The starting design is a 72-residue minibinder that lays its sheet and one helix against a loop-rich surface of its target, a PEP-CTERM protein-sorting domain-containing protein from Pseudoduganella. All structures and outcomes here are computed predictions, and none has been measured.

Target: MKRTPPVTFARRVARRTVGKFTAGTFAAGIFALAAALPAHAESISAIAQVQGWVNSNGGSNEATPLGNTFTGNETGMRFNSWAAFFIPAGTTWASATLSLSPSVYGNAPPSVIGLFDVEGGLQPLLNTFEPGTGVFADLGSGTRYAAATLHDSPVDISLNGAALADINALAGAYFVIGFTNQTLNAVPVEAGDQGIYLGGIRNEPYLELTLSTVPAVPEPGTYAMLLAGLAVAGVAARRRR

Starting design: MSTEYFLFFFLKDGKKYLMVTDDDKKNKFFLIKDGKLKEIKNKEFLKIILEGGEAFIVKVSDEETALKIASS

Predicted structure:
């Protein structure tokens, strides 16, 4: 009875209710897939249930849903951020995509944001306004999950195999991502107050993780070669007739 | 500039909870009971959501609509 249901449906995800079950509609869909072939991927999306930042002096904002997720430099300090996602049990996921709508503070350039595991887990991020400099460092170090250039436009970030392994090991628990601004980490903090909000505070303040049982789509060039190979095979088969 | 509100709804064990935030990062947290809002503290809200449940977000462009949705 204490099994945690899927914790979130973002509006974007609600357009495609995959992995969500209603007794009438989804039961019919499941029977059709079981009878013919599983033709459709199972997919769910979850918004981060809690998120925040930790600065280079070891201070933090209050951990909350939709909490400020600043990455960059301000007041002589660097800022790393984090977000936590509940991973539903019962499915092995084959791809994970993080969706976000960043916004710019100051005159920050397009910035490479590094995504990392959080070795210390969620607890240190929840219990204090002073998690410490070790927690700050943890948010920007360790196993890399991805990197992406962020500025002021929506971005979808494919998470790598290390992230998938951690996600699948955290069934029924929280998966935490740490974020650091690699571009601005290479800039002296005195060069100006600037950075990237990972969730656009004024527009789309949430981060959304989409999990699917379908592996990530190859790059367009790879995709084109796969399609070309199938076409060649089809022509060859036709000629033998 | 219009103020936009984000309603974070959280459902657990037949109870409804709500966080309301706007683009100025002013967060308020509530238990919704009998169509009324009882303000609760962030720490209480966070403890509840971390125990698991269903969550979803609604974005609205005015306070009157936000209160109407929250009280229904």
């Amino acid at each position: 009875m204490k099994r945690t249901p899927p914790v979130t449906f973002a509006r974007r995800v609600a357009r495609r209710t995959v992995g969500k079950f209603t007794a009438g509609t989804f039961a019919a869909g499941i029977f059709a897939l079981a009878a013919a072939l599983p033709a459709h991927a199972e997919s769910i999306s979850a918004i981060a249930q809690v998120q925040g930042w930790v600065n280079s002096n070891g201070g933090s904002n209050e951990a909350t849903p939709l909490g400020n997720t600043f990455t960059g430099n301000e007041t002589g300090m660097r800022f790393n951020s984090w977000a936590a996602f509940f991973i539903p049990a019962g499915t092995t996921w084959a791809s994970a995509t993080l969706s976000l709508s960043p916004s710019v503070y100051g005159n920050a350039p397009p910035s490479v944001i590094g995504l990392f595991d959080v070795e210390g887990g969620l607890q240190p991020l929840l219990n204090t306004f002073e998690p410490g400099t070790g927690v700050f460092a943890d948010l920007g170090s360790g196993t890399r999950y991805a990197a992406a250039t962020l500025h002021d436009s929506p971005v979808d970030i494919s998470l790598n195999g290390a992230a998938l392994a951690d996600i699948n090991a955290l069934a029924g628990a929280y998966f935490v991502i740490g974020f650091t601004n690699q571009t601005l980490n290479a800039v002296p903090v005195e060069a100006g107050d600037q950075g990237i909000y990972l969730g656009g505070i004024r527009n789309e303040p949430y981060l959304e993780l989409t999990l699917s049982t379908v592996p990530a789509v190859p790059e367009p060039g790879t995709y084109a070669m796969l399609l070309a190979g199938l076409a060649v095979a089809g022509v060859a088969a036709r000629r033998r007739r | 500039m219009s103020t936009e509100y984000f309603l974070f709804f959280f459902l657990k064990d037949g109870k409804k909870y709500l966080m309301v935030t706007d683009d100025d990062k002013k967060n308020k947290f509530f238990l919704i009971k009998d169509g009324k809002l009882k303000e609760i503290k962030n720490k209480e809200f966070l403890k509840i959501i971390l125990e698991g449940g269903e969550a979803f977000i609604v974005k609205v462009s005015d306070e009157e609509t936000a209160l109407k949705i929250a009280s229904s």

The target's Pro65 sits in the middle of the interface, ringed by the binder's Phe8, Met19, Phe45 and Ile49. On one side, binder Leu46 and Leu50 cover a patch formed by target Val50, Leu126 and Tyr174. On the other, a binder loop reaches target Asn68 and Ile201, and its Asp23 forms a salt bridge with target Arg202.

The first step is Ile49Tyr, in the binder's helix, where the isoleucine touches target Pro65 and hydrogen-bonds through its backbone to target Tyr174. The mutation is predicted to favor binding strongly and becomes the running best. The pose shifts, and the tyrosine keeps Pro65 while lying against target Gln49 and hydrogen-bonding to its backbone. A ring tipped with a hydroxyl probably suits a site offering both a proline surface and an available backbone group.

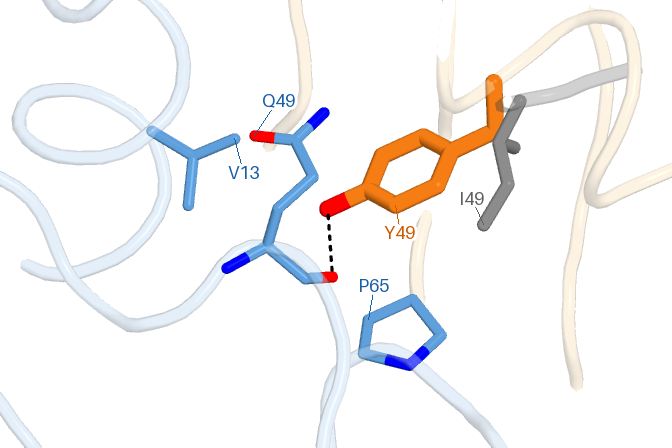
Ile49Tyr, with the old side chain gray, the new one orange, and target Val13, Gln49 and Pro65 blue. Dashes in these pictures mark polar contacts in a single prediction; some don't hold up in repeat predictions, and the text doesn't count them.

Phe45Tyr adds a hydroxyl one turn back along the helix, to a ring resting on target Pro65. It greatly impairs predicted binding. The new ring still meets Pro65, but the binder moves and its Leu46 leaves target Ala63. The hydroxyl finds no partner on the target, so it may be crowded or costly to bury.

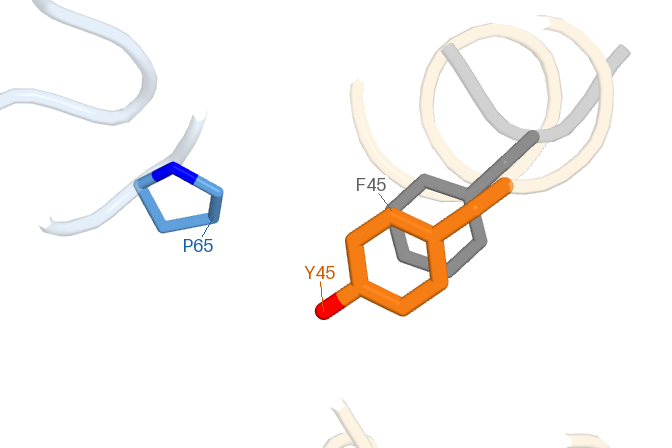
Phe45Tyr beside target Pro65.

Tyr49Ser keeps a hydroxyl but removes the ring that spans target Gln49 and Pro65. The variant shows much poorer modelled binding. Serine makes a backbone hydrogen bond to Gln49 and loses the proline, suggesting that a hydroxyl is of little use here without the ring's reach and surface.

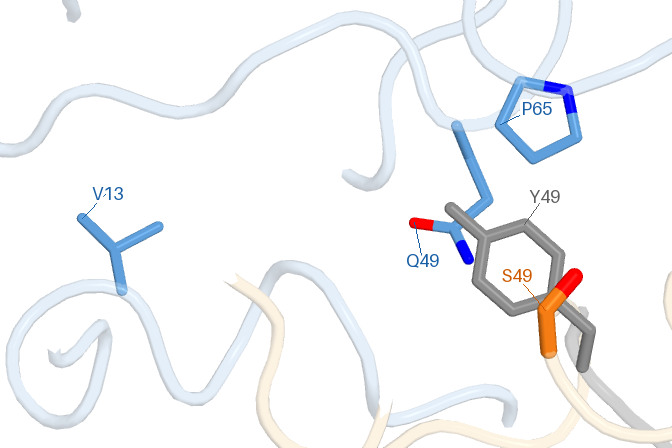
Tyr49Ser with target Val13, Gln49 and Pro65.

Lys25Tyr changes a binder loop residue that began near target Asn68 and Ile201 but has no stable contact in the running best. This likely makes a tighter binder, and it is carried forward alongside Tyr49. The tyrosine settles against two target loops, at Gly67 and Asn68 and at Gly200 and Ile201. Glycines leave the backbone exposed, which plausibly suits a flat ring better than a flexible, charged chain.

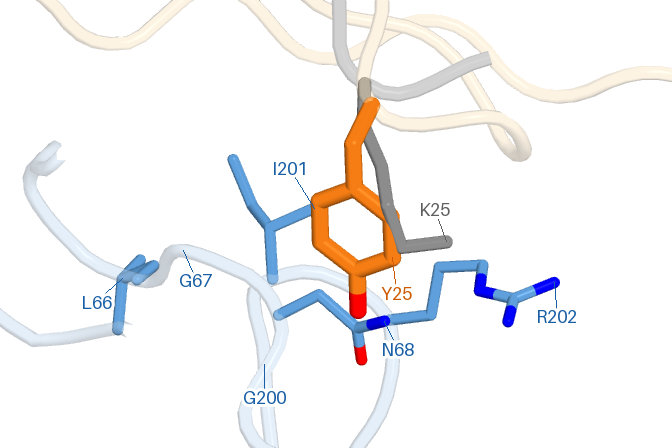
Lys25Tyr among target Gly67, Asn68, Gly200 and Ile201.

Phe29Met, on the binder's third strand, replaces a ring lying across target Glu62 and Thr64. It is computed to disfavor binding. Methionine holds only Thr64, and in the altered pose binder Phe6 and Thr21 come away from target Ile201. The broad, rigid ring may steady the sheet in a way that a slimmer hydrophobic chain cannot.

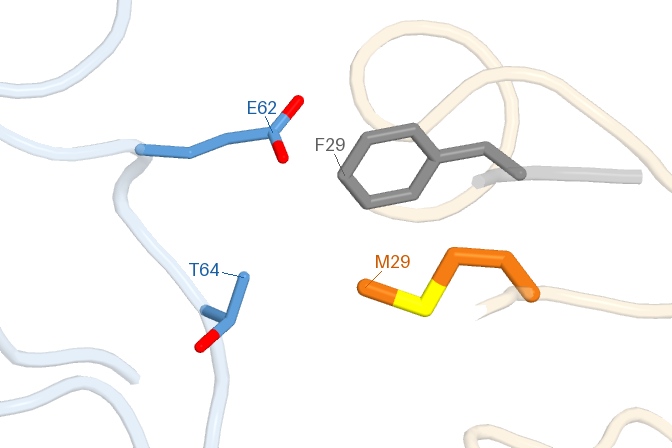
Phe29Met next to target Glu62 and Thr64.

Glu51Ile alters a helix residue whose backbone hydrogen-bonds to target Thr4. The mutation impairs predicted binding. Isoleucine makes no lasting contact, and the backbone hydrogen bond from binder Asp23 to target Arg202 also goes. Since neither bond uses the glutamate side chain, the contacts do not really explain this result.

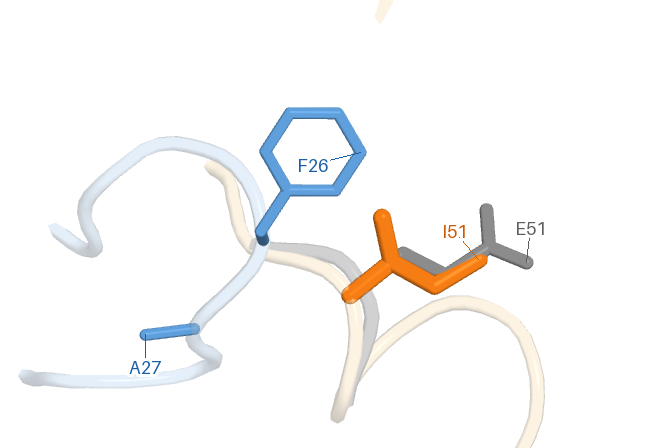
Glu51Ile, with the old binder laid onto the new pose, near target Phe26 and Ala27.

Tyr25Arg puts a positive charge where the ring touches target Gly67, Asn68, Gly200 and Ile201. The variant shows poorer computed binding. Arginine retains only Asn68, and binder Phe6 and Thr21 lose Ile201 as well. Length alone seems insufficient to bridge the two target loops.

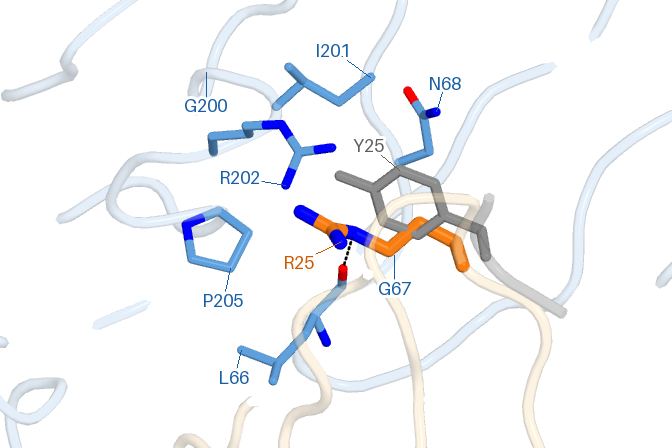
Tyr25Arg with target Gly67, Asn68, Gly200, Ile201 and Arg202.

Phe29Asp swaps the ring over target Glu62 and Thr64 for a short acid. This likely makes the binder far looser than the running best. The variant cannot be placed reliably on the target, so there are no new contacts to read. Losing the ring's surface while bringing a negative charge near Glu62 is a plausible cause.

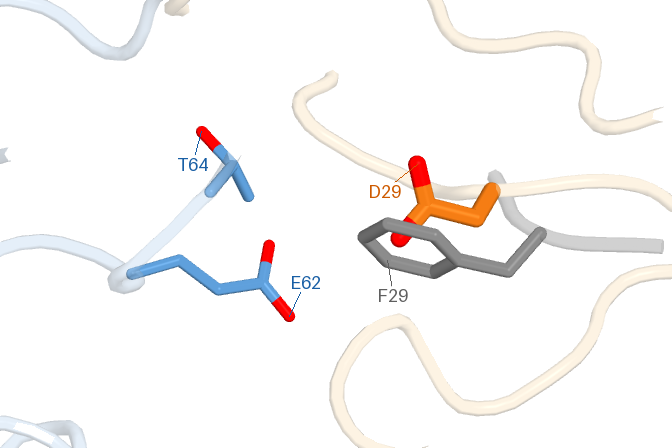
Phe29Asp, laid onto the earlier design's pose, with target Glu62 and Thr64.

Leu50Tyr enlarges a helix residue that nestles against target Leu126 and Tyr174 and makes a backbone hydrogen bond to the latter. It is predicted to disfavor binding heavily. The binder stays put and the new ring touches target Val50 and Leu126, but both the packing and the bond with Tyr174 disappear. Tyrosine is probably too bulky to sit as leucine does.

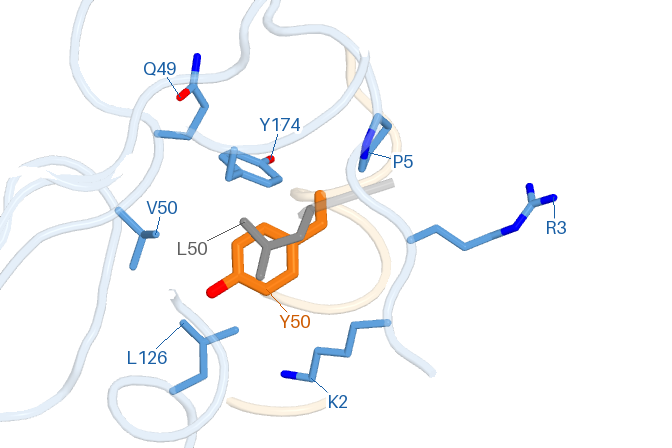
Leu50Tyr amid target residues including Val50, Leu126 and Tyr174.

Tyr49Met replaces a ring that, in the running best, touches target Val7, Gln49 and Pro65 and hydrogen-bonds to Gln49. The change severely impairs modelled binding. Methionine still reaches Gln49 and Pro65, but the hydrogen bonding is gone and the pose moves. Hydrophobic contact alone apparently cannot stand in for tyrosine.

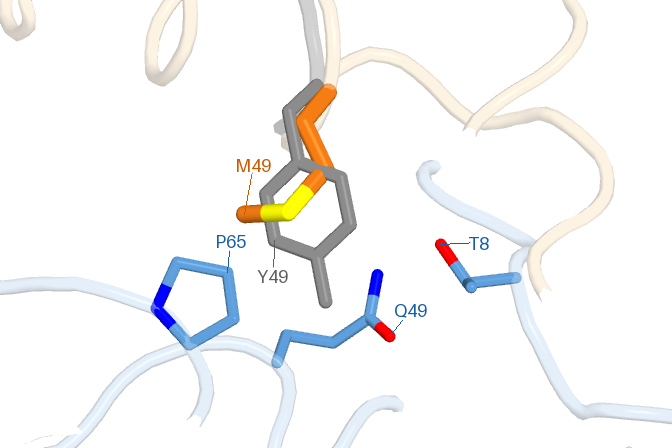
Tyr49Met, with the old binder laid onto the new pose, beside target Thr8, Gln49 and Pro65.

Tyr25Ala trims the ring between the target's Gly67 and Gly200 loops to a methyl group. The variant shows poorer predicted binding. Alanine has no steady hold on the target, and binder Asn42 loses its hydrogen bond to the backbone of target Ala63. This argues that the tyrosine contributes something itself, beyond removing the original lysine.

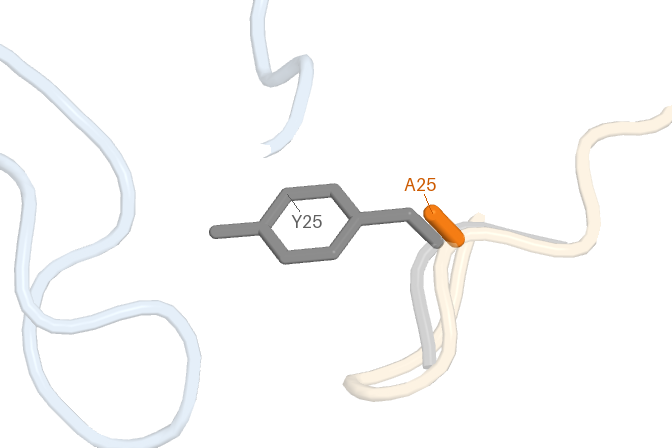
Tyr25Ala, with the old binder laid onto the new pose and no target residue close enough to draw.

Tyr25Leu offers those same target loops a branched hydrophobic side chain in place of the ring. The result is likely a looser binder than the running best. Leucine, like arginine, reaches only target Asn68, so the site seems to reward tyrosine's size and flat shape more than greasiness.

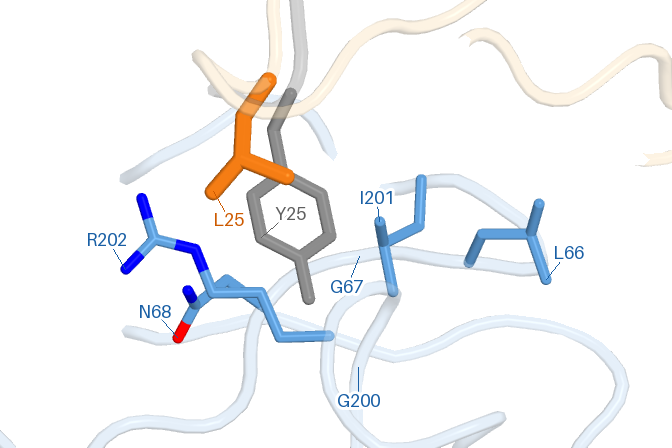
Tyr25Leu with target Gly67, Asn68, Gly200 and Ile201.

Phe45Gln exchanges a helix ring on target Pro65 for a polar amide. It is expected to disfavor binding strongly, and no trustworthy pose emerges. Taken with Phe45Tyr, this suggests the position needs a wholly nonpolar side chain, whether to cover the proline or to support the binder's own fold.

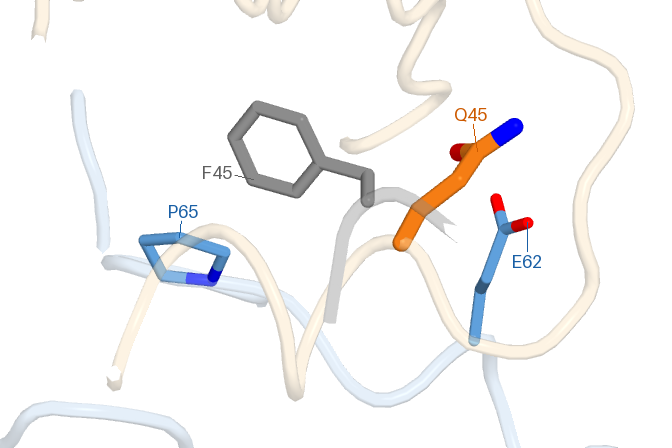
Phe45Gln, laid onto the earlier design's pose, with target Glu62 and Pro65.

Phe10Gln makes the same exchange on the binder's first strand, where the ring touches target Val7. It greatly improves predicted binding and joins both tyrosines in the running best. The glutamine has no stable target contact, but the interface rearranges. Binder Tyr5 now meets target Ile201 and Arg202, and binder Leu7 meets target Leu66, while binder Phe6 and Phe8 release target Ile201 and Pro65, respectively. Side chains alternate faces along a strand, so this switch suggests that the strand has reseated. The benefit is probably indirect, and the contacts do not show why glutamine brings it about.

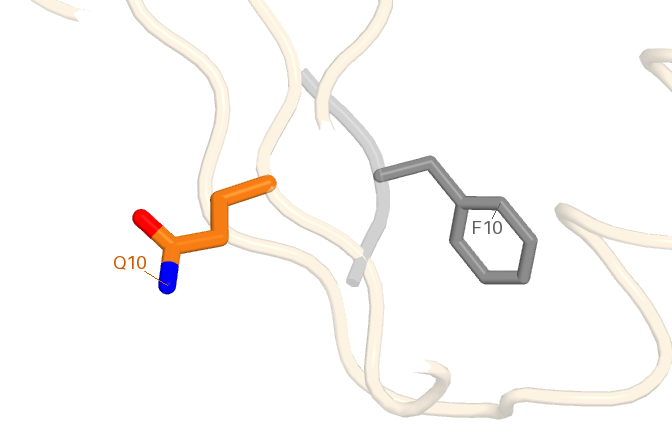
Phe10Gln, with the old binder laid onto the new pose and no target residue near enough to show.

Tyr49Val puts a small branched side chain in place of the ring that covers target Pro65 and bonds to the backbone of target Gln49. The variant shows far poorer computed binding. Valine touches Gln49 and makes a backbone hydrogen bond to target Tyr174, but loses both Pro65 and the bond to Gln49. It presumably lacks the reach for one and the hydroxyl for the other.

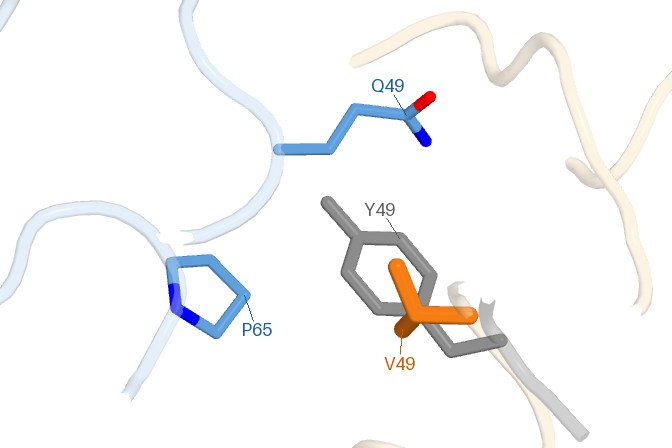
Tyr49Val beside target Gln49 and Pro65.

The best design overall is Phe10Gln+Lys25Tyr+Ile49Tyr, predicted to bind far better than the start: MSTEYFLFFQLKDGKKYLMVTDDDYKNKFFLIKDGKLKEIKNKEFLKIYLEGGEAFIVKVSDEETALKIASS

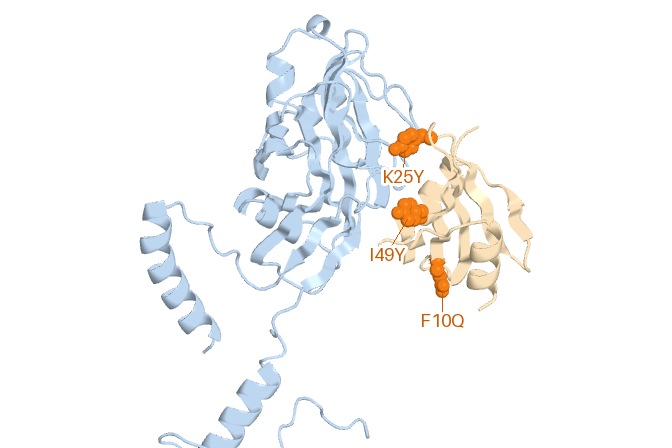
The whole final complex, with the target pale blue, the binder pale orange, and the side chains that differ from the start as orange spheres.

The predictions favor a binder that covers the target's Pro65 loop with rings and anchors itself on either side. Binder position 49 wants tyrosine, which both touches the proline and hydrogen-bonds to the backbone of target Gln49; isoleucine, valine, methionine and serine all fall far short. Binder position 25 also prefers tyrosine, by a smaller margin, to span target Asn68 and Ile201. Binder Phe29 suits the surface at target Thr64, and binder Leu50 fits against target Leu126 and Tyr174. Around these, the final model has salt bridges from binder Asp23 and Lys59 to target Arg202 and Glu204, respectively, though neither position was varied.

The predictions also favor phenylalanine at binder position 45 and glutamine at 10, even though neither steadily touches the target in the final model. With Gln10, the binder's first strand presents Tyr5, Leu7 and Phe9 to the target. The changes to avoid in the binder are added polarity at 45, a larger ring at 50, isoleucine for the glutamate at 51, and loss of the ring at 25, 29 or 49, with an acid at 29 especially disfavored.